The target was isoform 3 of steroid receptor RNA activator 1.

Target sequence: MGSCPASGVDPPSSPVIESETLIEDVLRPLEQALEDCRGHTKKQVCDDISRRLALLHEQWDGGKLSVPVKKRMALLVQELLHHQWDTADDIHRSLMVDHVTEVSQWMVGVKRLIAEKRSLSSEENKEEKSTVAPENQTIPGFQPSS

Starting minibinder sequence: DLLEEILELIAELKKKASGLDLEFFEWFLEEFIKQYNRNRGNPEKRREIARKFYAALKKMLEEAEKD

All structures and outcomes described here were computed, and none was measured in an experiment.

## Step 1: L20Q and F28V

Together, L20Q and F28V were predicted to impair binding severely. In the starting design, binder L20 lay against target D48 and V108 and formed a backbone-mediated hydrogen bond with R112, while binder F28 covered target M96 and V100. The variant could not be placed reliably on the target. A polar amide and a much smaller side chain probably buried these surfaces less well.

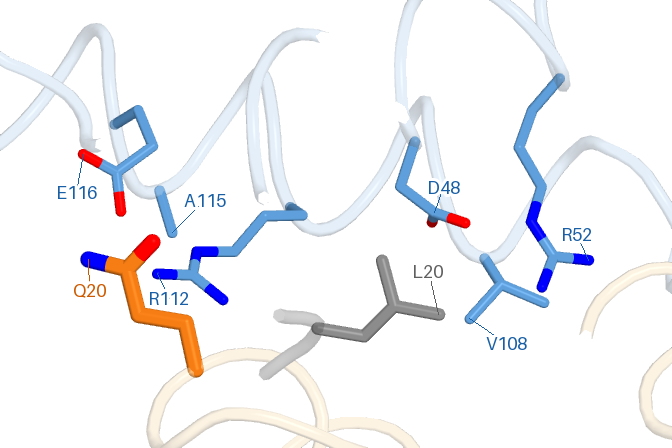
L20Q overlaid on the earlier pose near target D48, V108 and R112, with the old side chain gray, the new one orange and target residues blue. In every panel, a dashed line is a polar contact in that particular model; the text goes by what most predictions agree on, which may be fewer bonds.

## Step 2: F24Q and K52G

Predicted binding was impaired by F24Q with K52G. Binder F24 had sat among target H92, M96, V108 and K111, and binder K52 had rested on target T101. The new binding geometry was uncertain. Glutamine lacks a broad nonpolar face, and glycine both removes a side chain and destabilizes helices, so either could have been responsible.

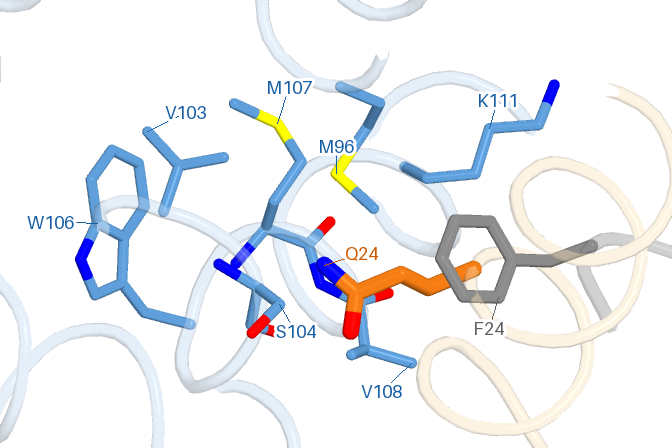
F24Q overlaid on the earlier pose near target M96, M107, V108 and K111.

## Step 3: A56S and K59H

The pair A56S and K59H was predicted to impair binding. On the binder's third helix, A56 had only grazed target V100 and S104, while K59 lay along Q105. No dependable pose emerged. Serine may have been too polar beside the valine, or histidine too short to replace the flexible lysine.

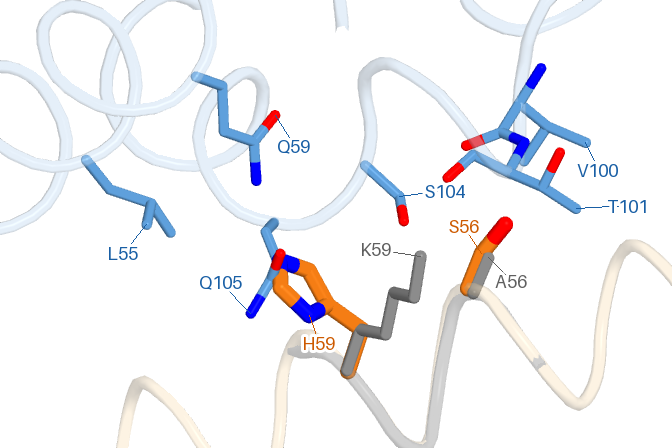
A56S and K59H overlaid on the earlier pose near target V100, S104 and Q105.

## Step 4: Q35L and E63Q

Combining Q35L with E63Q impaired predicted binding. Binder Q35 had made marginal contact with target V97, whereas binder E63 had formed a salt bridge and a backbone-mediated hydrogen bond with target R51 and touched R52 and L55. The variant's placement was unresolved. Glutamine at 63 gave up the charge without adding nonpolar surface, a plausible cost.

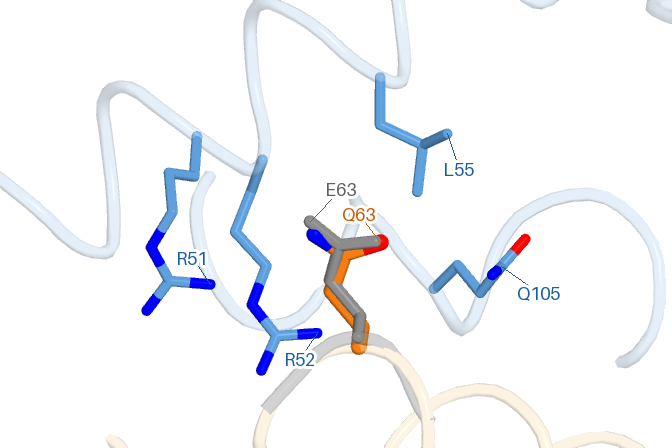
E63Q overlaid on the earlier pose near target R51, R52 and L55.

## Step 5: G19K and K59R

G19K and K59R were jointly predicted to impair binding. Binder G19 had made a backbone hydrogen bond to target R112, and binder K59 had contacted Q105. Without a trustworthy pose, the cause remained unclear, although lysine at 19 would bring positive charge near an arginine. The starting design was still the running best.

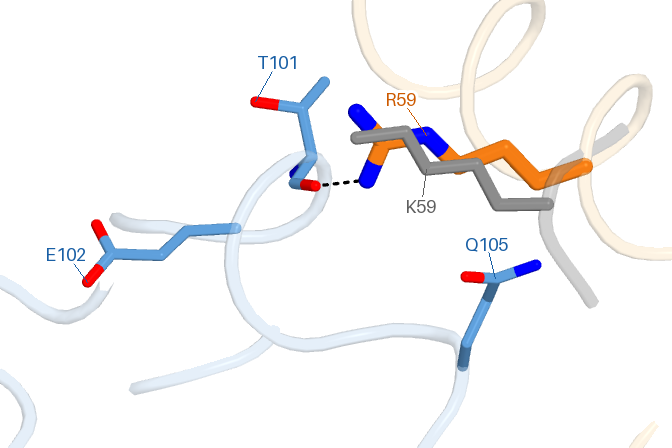
K59R beside target T101, E102 and Q105.

## Step 6: E31L

The single mutation E31L was predicted to improve binding greatly. On the binder's second helix, glutamate had touched only target V97, whereas leucine also reached R93 and M96. This patch probably favored a hydrocarbon side chain over a carboxylate, which is costly to remove from water.

The pose also shifted. Binder D21 and E23 gained salt bridges with target R52 and R112, respectively, and binder F24 reached M107. Binder G19 lost its hydrogen bond to R112, and binder M60 left target S104 and V108. E31L was carried forward in the new running best.

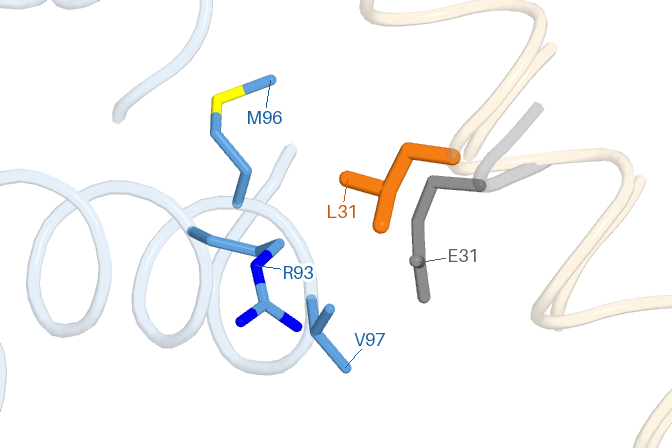
E31L beside target R93, M96 and V97.

## Step 7: Q35L and N42S

Relative to the new running best, Q35L with N42S was predicted to impair binding. Binder residue 35 now rested on target V97, whether it was glutamine or leucine. Residue 42, in a binder loop, had no consistent target contact in either form. The contacts did not explain the loss.

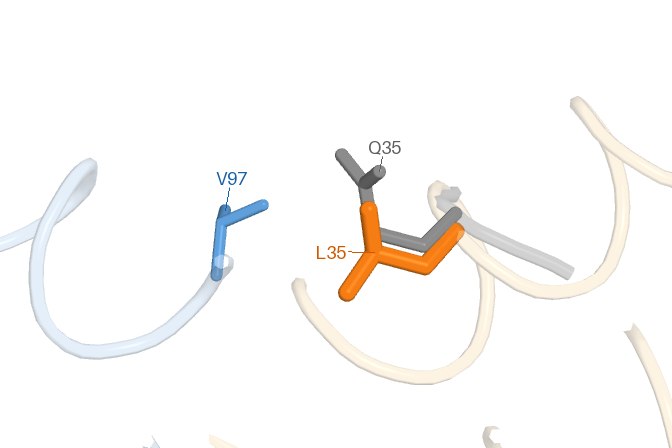
Q35L beside target V97.

## Step 8: L20F and K59R

L20F together with K59R impaired predicted binding. Binder F20 kept the leucine's contacts with target D48, V108 and R112 and added V45, while binder R59 added hydrogen bonds to target Q105 and the T101 backbone. Binder A56 and M60 also gained contacts with V100 and S104, respectively. However, binder F24 lost target H92, M96 and M107, and these losses may have outweighed the local gains.

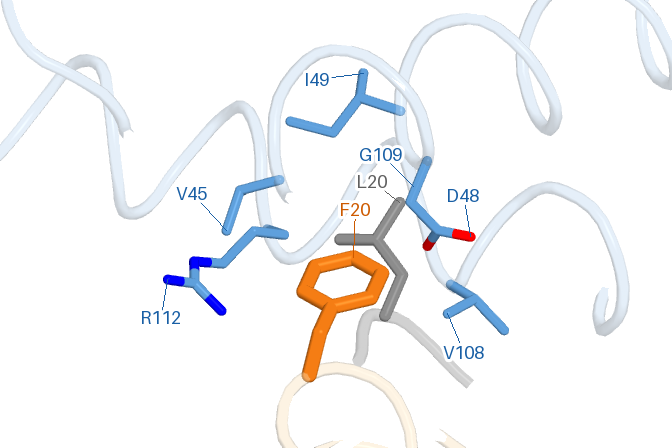
L20F near target V45, D48, V108 and R112, with the old binder overlaid on the new pose.

## Step 9: A55W and D67W

Introducing A55W and D67W left predicted binding essentially unchanged, and neither was kept. Binder A55 had brushed target T101, but W55 found no lasting contact. At the binder's C-terminus, W67 lay against target R51, which the aspartate had scarcely reached. Extra bulk at these peripheral sites brought no evident benefit.

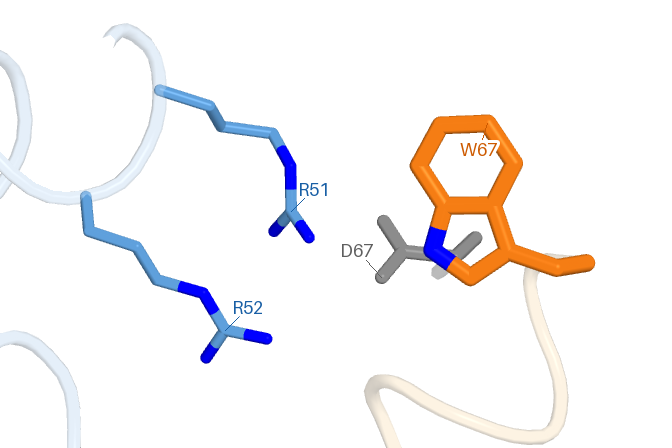
D67W beside target R51 and R52.

## Step 10: F24N and L31Y

F24N and L31Y were predicted to impair binding sharply. Binder F24 had been surrounded by target H92, M96, M107, V108 and K111, and binder L31 had covered R93, M96 and V97. The variant had no well-defined position on the target. Asparagine was probably too small and polar for the first site, and tyrosine may have been too bulky for the second.

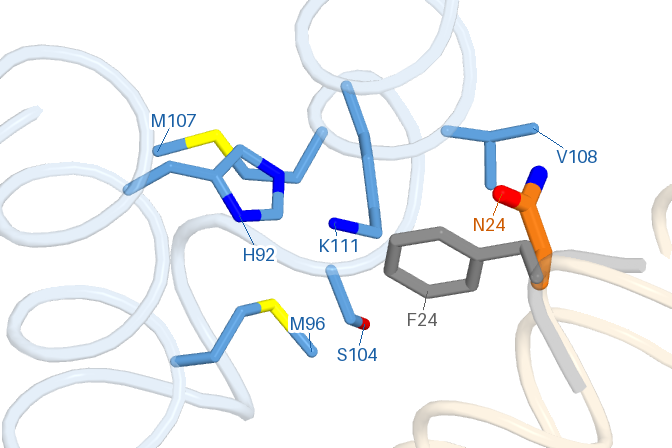
F24N overlaid on the earlier pose near target H92, M96, M107, V108 and K111.

## Step 11: E23D and W27Y

The conservative pair E23D and W27Y was predicted to impair binding. The shorter binder D23 lost the salt bridge to target R112. Binder Y27 stayed against target H92 and K111 and hydrogen-bonded to H92, but gave up the tryptophan's contacts with R93 and M96. Binder L31 also lost V97, and F24 lost H92. New contacts from the third helix to target V100 and S104 apparently did not make up for this reduced coverage.

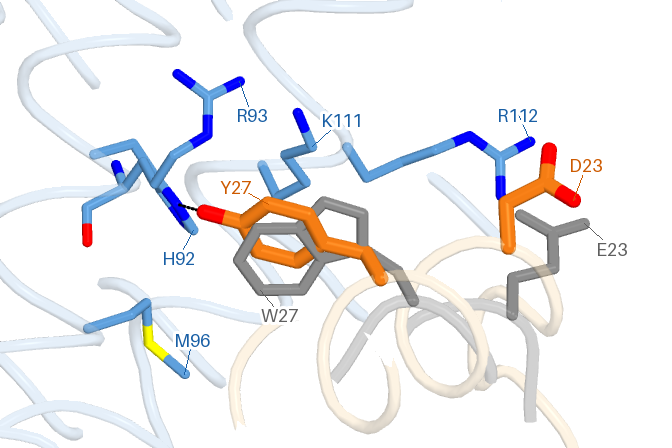
E23D and W27Y near target H92, R93, M96, K111 and R112.

## Step 12: F24L

On its own, F24L was predicted to impair binding severely. The phenylalanine had spanned target H92, M96, M107, V108 and K111, and with leucine no credible pose was obtained. Because leucine is also hydrophobic, the result suggested that this site needed the size or flat shape of the ring, in keeping with the earlier variants containing glutamine or asparagine there.

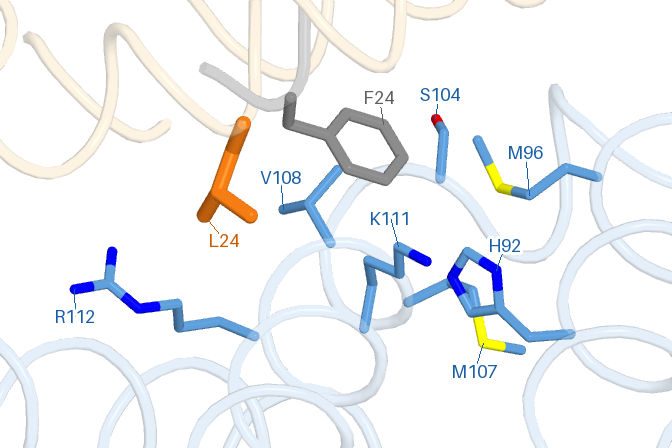
F24L near target H92, M96, M107, V108 and K111.

## Step 13: L20Y and E63Y

L20Y combined with E63Y was predicted to improve binding. Binder residue 20 moved from target D48 and V108 toward Q44 and V45 and formed a backbone-mediated hydrogen bond with R112. Binder residue 63 exchanged a salt bridge to target R51 and a hydrogen bond to Q105 for contact with R52, L55 and Q105. Tyrosine may have suited these mixed surfaces because its ring covers hydrocarbon while its hydroxyl tolerates water.

Binder A56 also settled against target V100 and T101, and K59 gained a backbone-mediated hydrogen bond with Q105. Binder E23 lost its salt bridge, and F24 lost H92 and M96, so those contacts were not indispensable. Both mutations entered the running best, their separate contributions unknown.

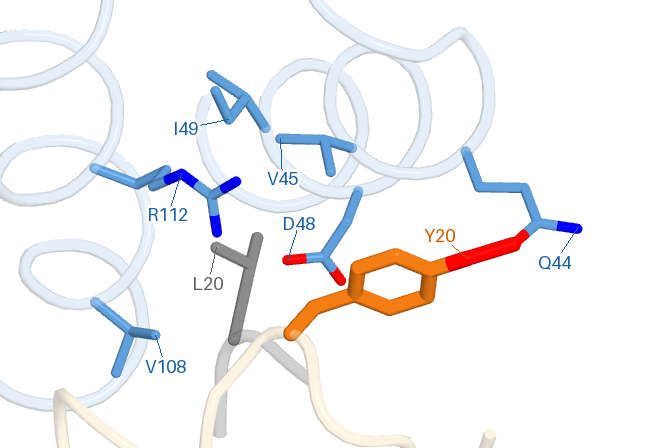
L20Y near target Q44, V45, D48, V108 and R112.

## Step 14: L31E and K52F

Predicted binding was heavily impaired by L31E with K52F. Binder L31 had covered target R93, M96 and V97, whereas binder K52 had only skimmed V100 and T101. The variant could not be docked with confidence. Returning a carboxylate to position 31 reversed the gain of step 6 and was the likelier cause, though F52 may have contributed.

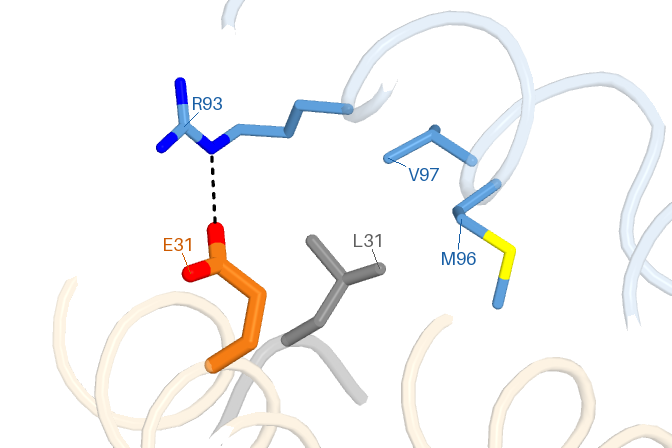
L31E beside target R93, M96 and V97.

## Step 15: E26D and D67Q

E26D and D67Q together were predicted to improve binding. Binder residue 26 had no persistent target contact before or after. At the C-terminus, where D67 had also lacked one, the longer Q67 formed a hydrogen bond with target R51. That bond offered a plausible explanation, although an indirect effect of D26 could not be excluded. Both mutations joined the running best.

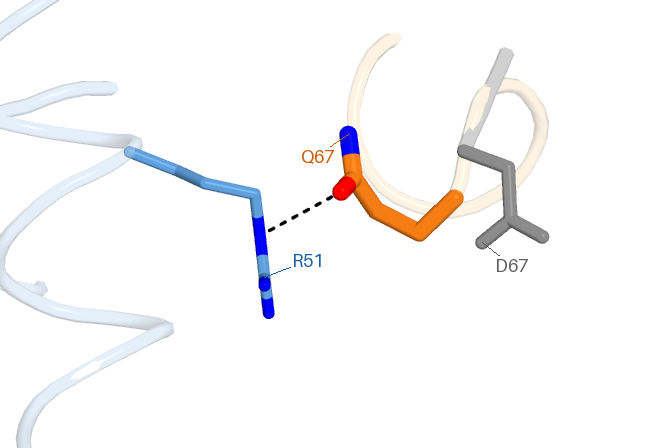
D67Q beside target R51.

## Step 16: Y20P and Y63D

Y20P with Y63D was predicted to impair binding. In the running best, binder Y20 lay against target V45, D48 and R112. Proline retained only the R112 contact and lost the backbone-mediated hydrogen bond. Binder D63 hydrogen-bonded to target Q105 but no longer reached R52 or L55. Both smaller residues covered less of the target, which probably accounted for the decline.

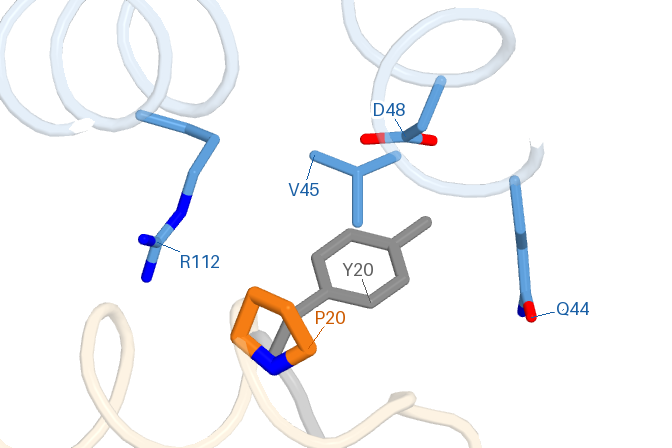
Y20P near target Q44, V45, D48 and R112.

## Step 17: Q35L

Q35L alone made no appreciable difference to predicted binding and was not retained. Both side chains rested on target V97, so added hydrophobicity seemed to offer little here. This hinted that its partners, E63Q and N42S, lay behind the losses in steps 4 and 7, although those steps used different backgrounds.

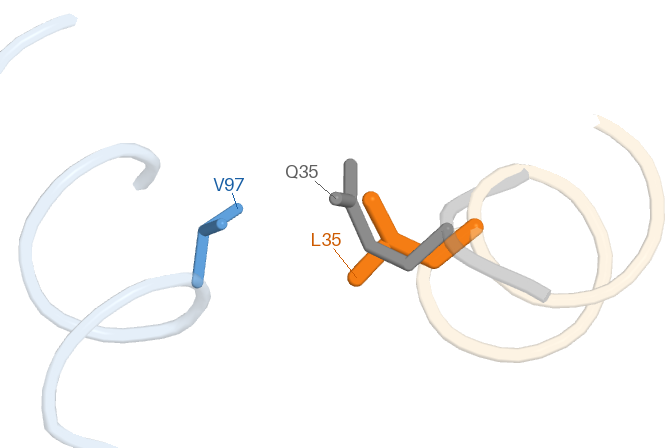
Q35L beside target V97.

## What the target favored

The best design overall came from step 15 and carried L20Y, E26D, E31L, E63Y and D67Q. Its interface was modelled with confidence, and it was predicted to bind far better than the starting design.

Final sequence: DLLEEILELIAELKKKASGYDLEFFDWFLELFIKQYNRNRGNPEKRREIARKFYAALKKMLEYAEKQ

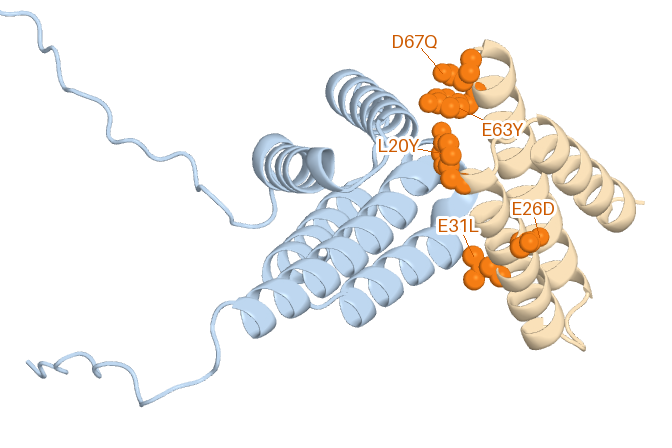
The final complex, with the target pale blue, the binder pale orange and side chains that differ from the start as orange spheres.

The predictions favored a hydrophobic face on the binder's second helix: F24 against target V108 and K111, W27 across H92, R93, M96 and K111, F28 over M96 and V100, and L31 on R93, M96 and V97. The evidence was firmest for phenylalanine at 24 and leucine at 31, where single mutations had large effects. Support for large aromatics at 27 and 28 came from paired mutations.

Around this core, the predictions favored the tyrosine pair, with binder Y20 against target V45, D48 and R112 and Y63 against R52, L55 and Q105. Polar contacts completed the interface, linking binder D21 to target R52, K59 to T101 and Q105, and Q67 to R51. Binder position 35 accepted either glutamine or leucine.

The changes to avoid, as modelled, were smaller or polar residues in the aromatic core, a negative charge at 31, and replacement of both tyrosines with short side chains. Added bulk or hydrogen bonds did not reliably help, and seemed worthwhile only when the hydrophobic face stayed well seated on the target.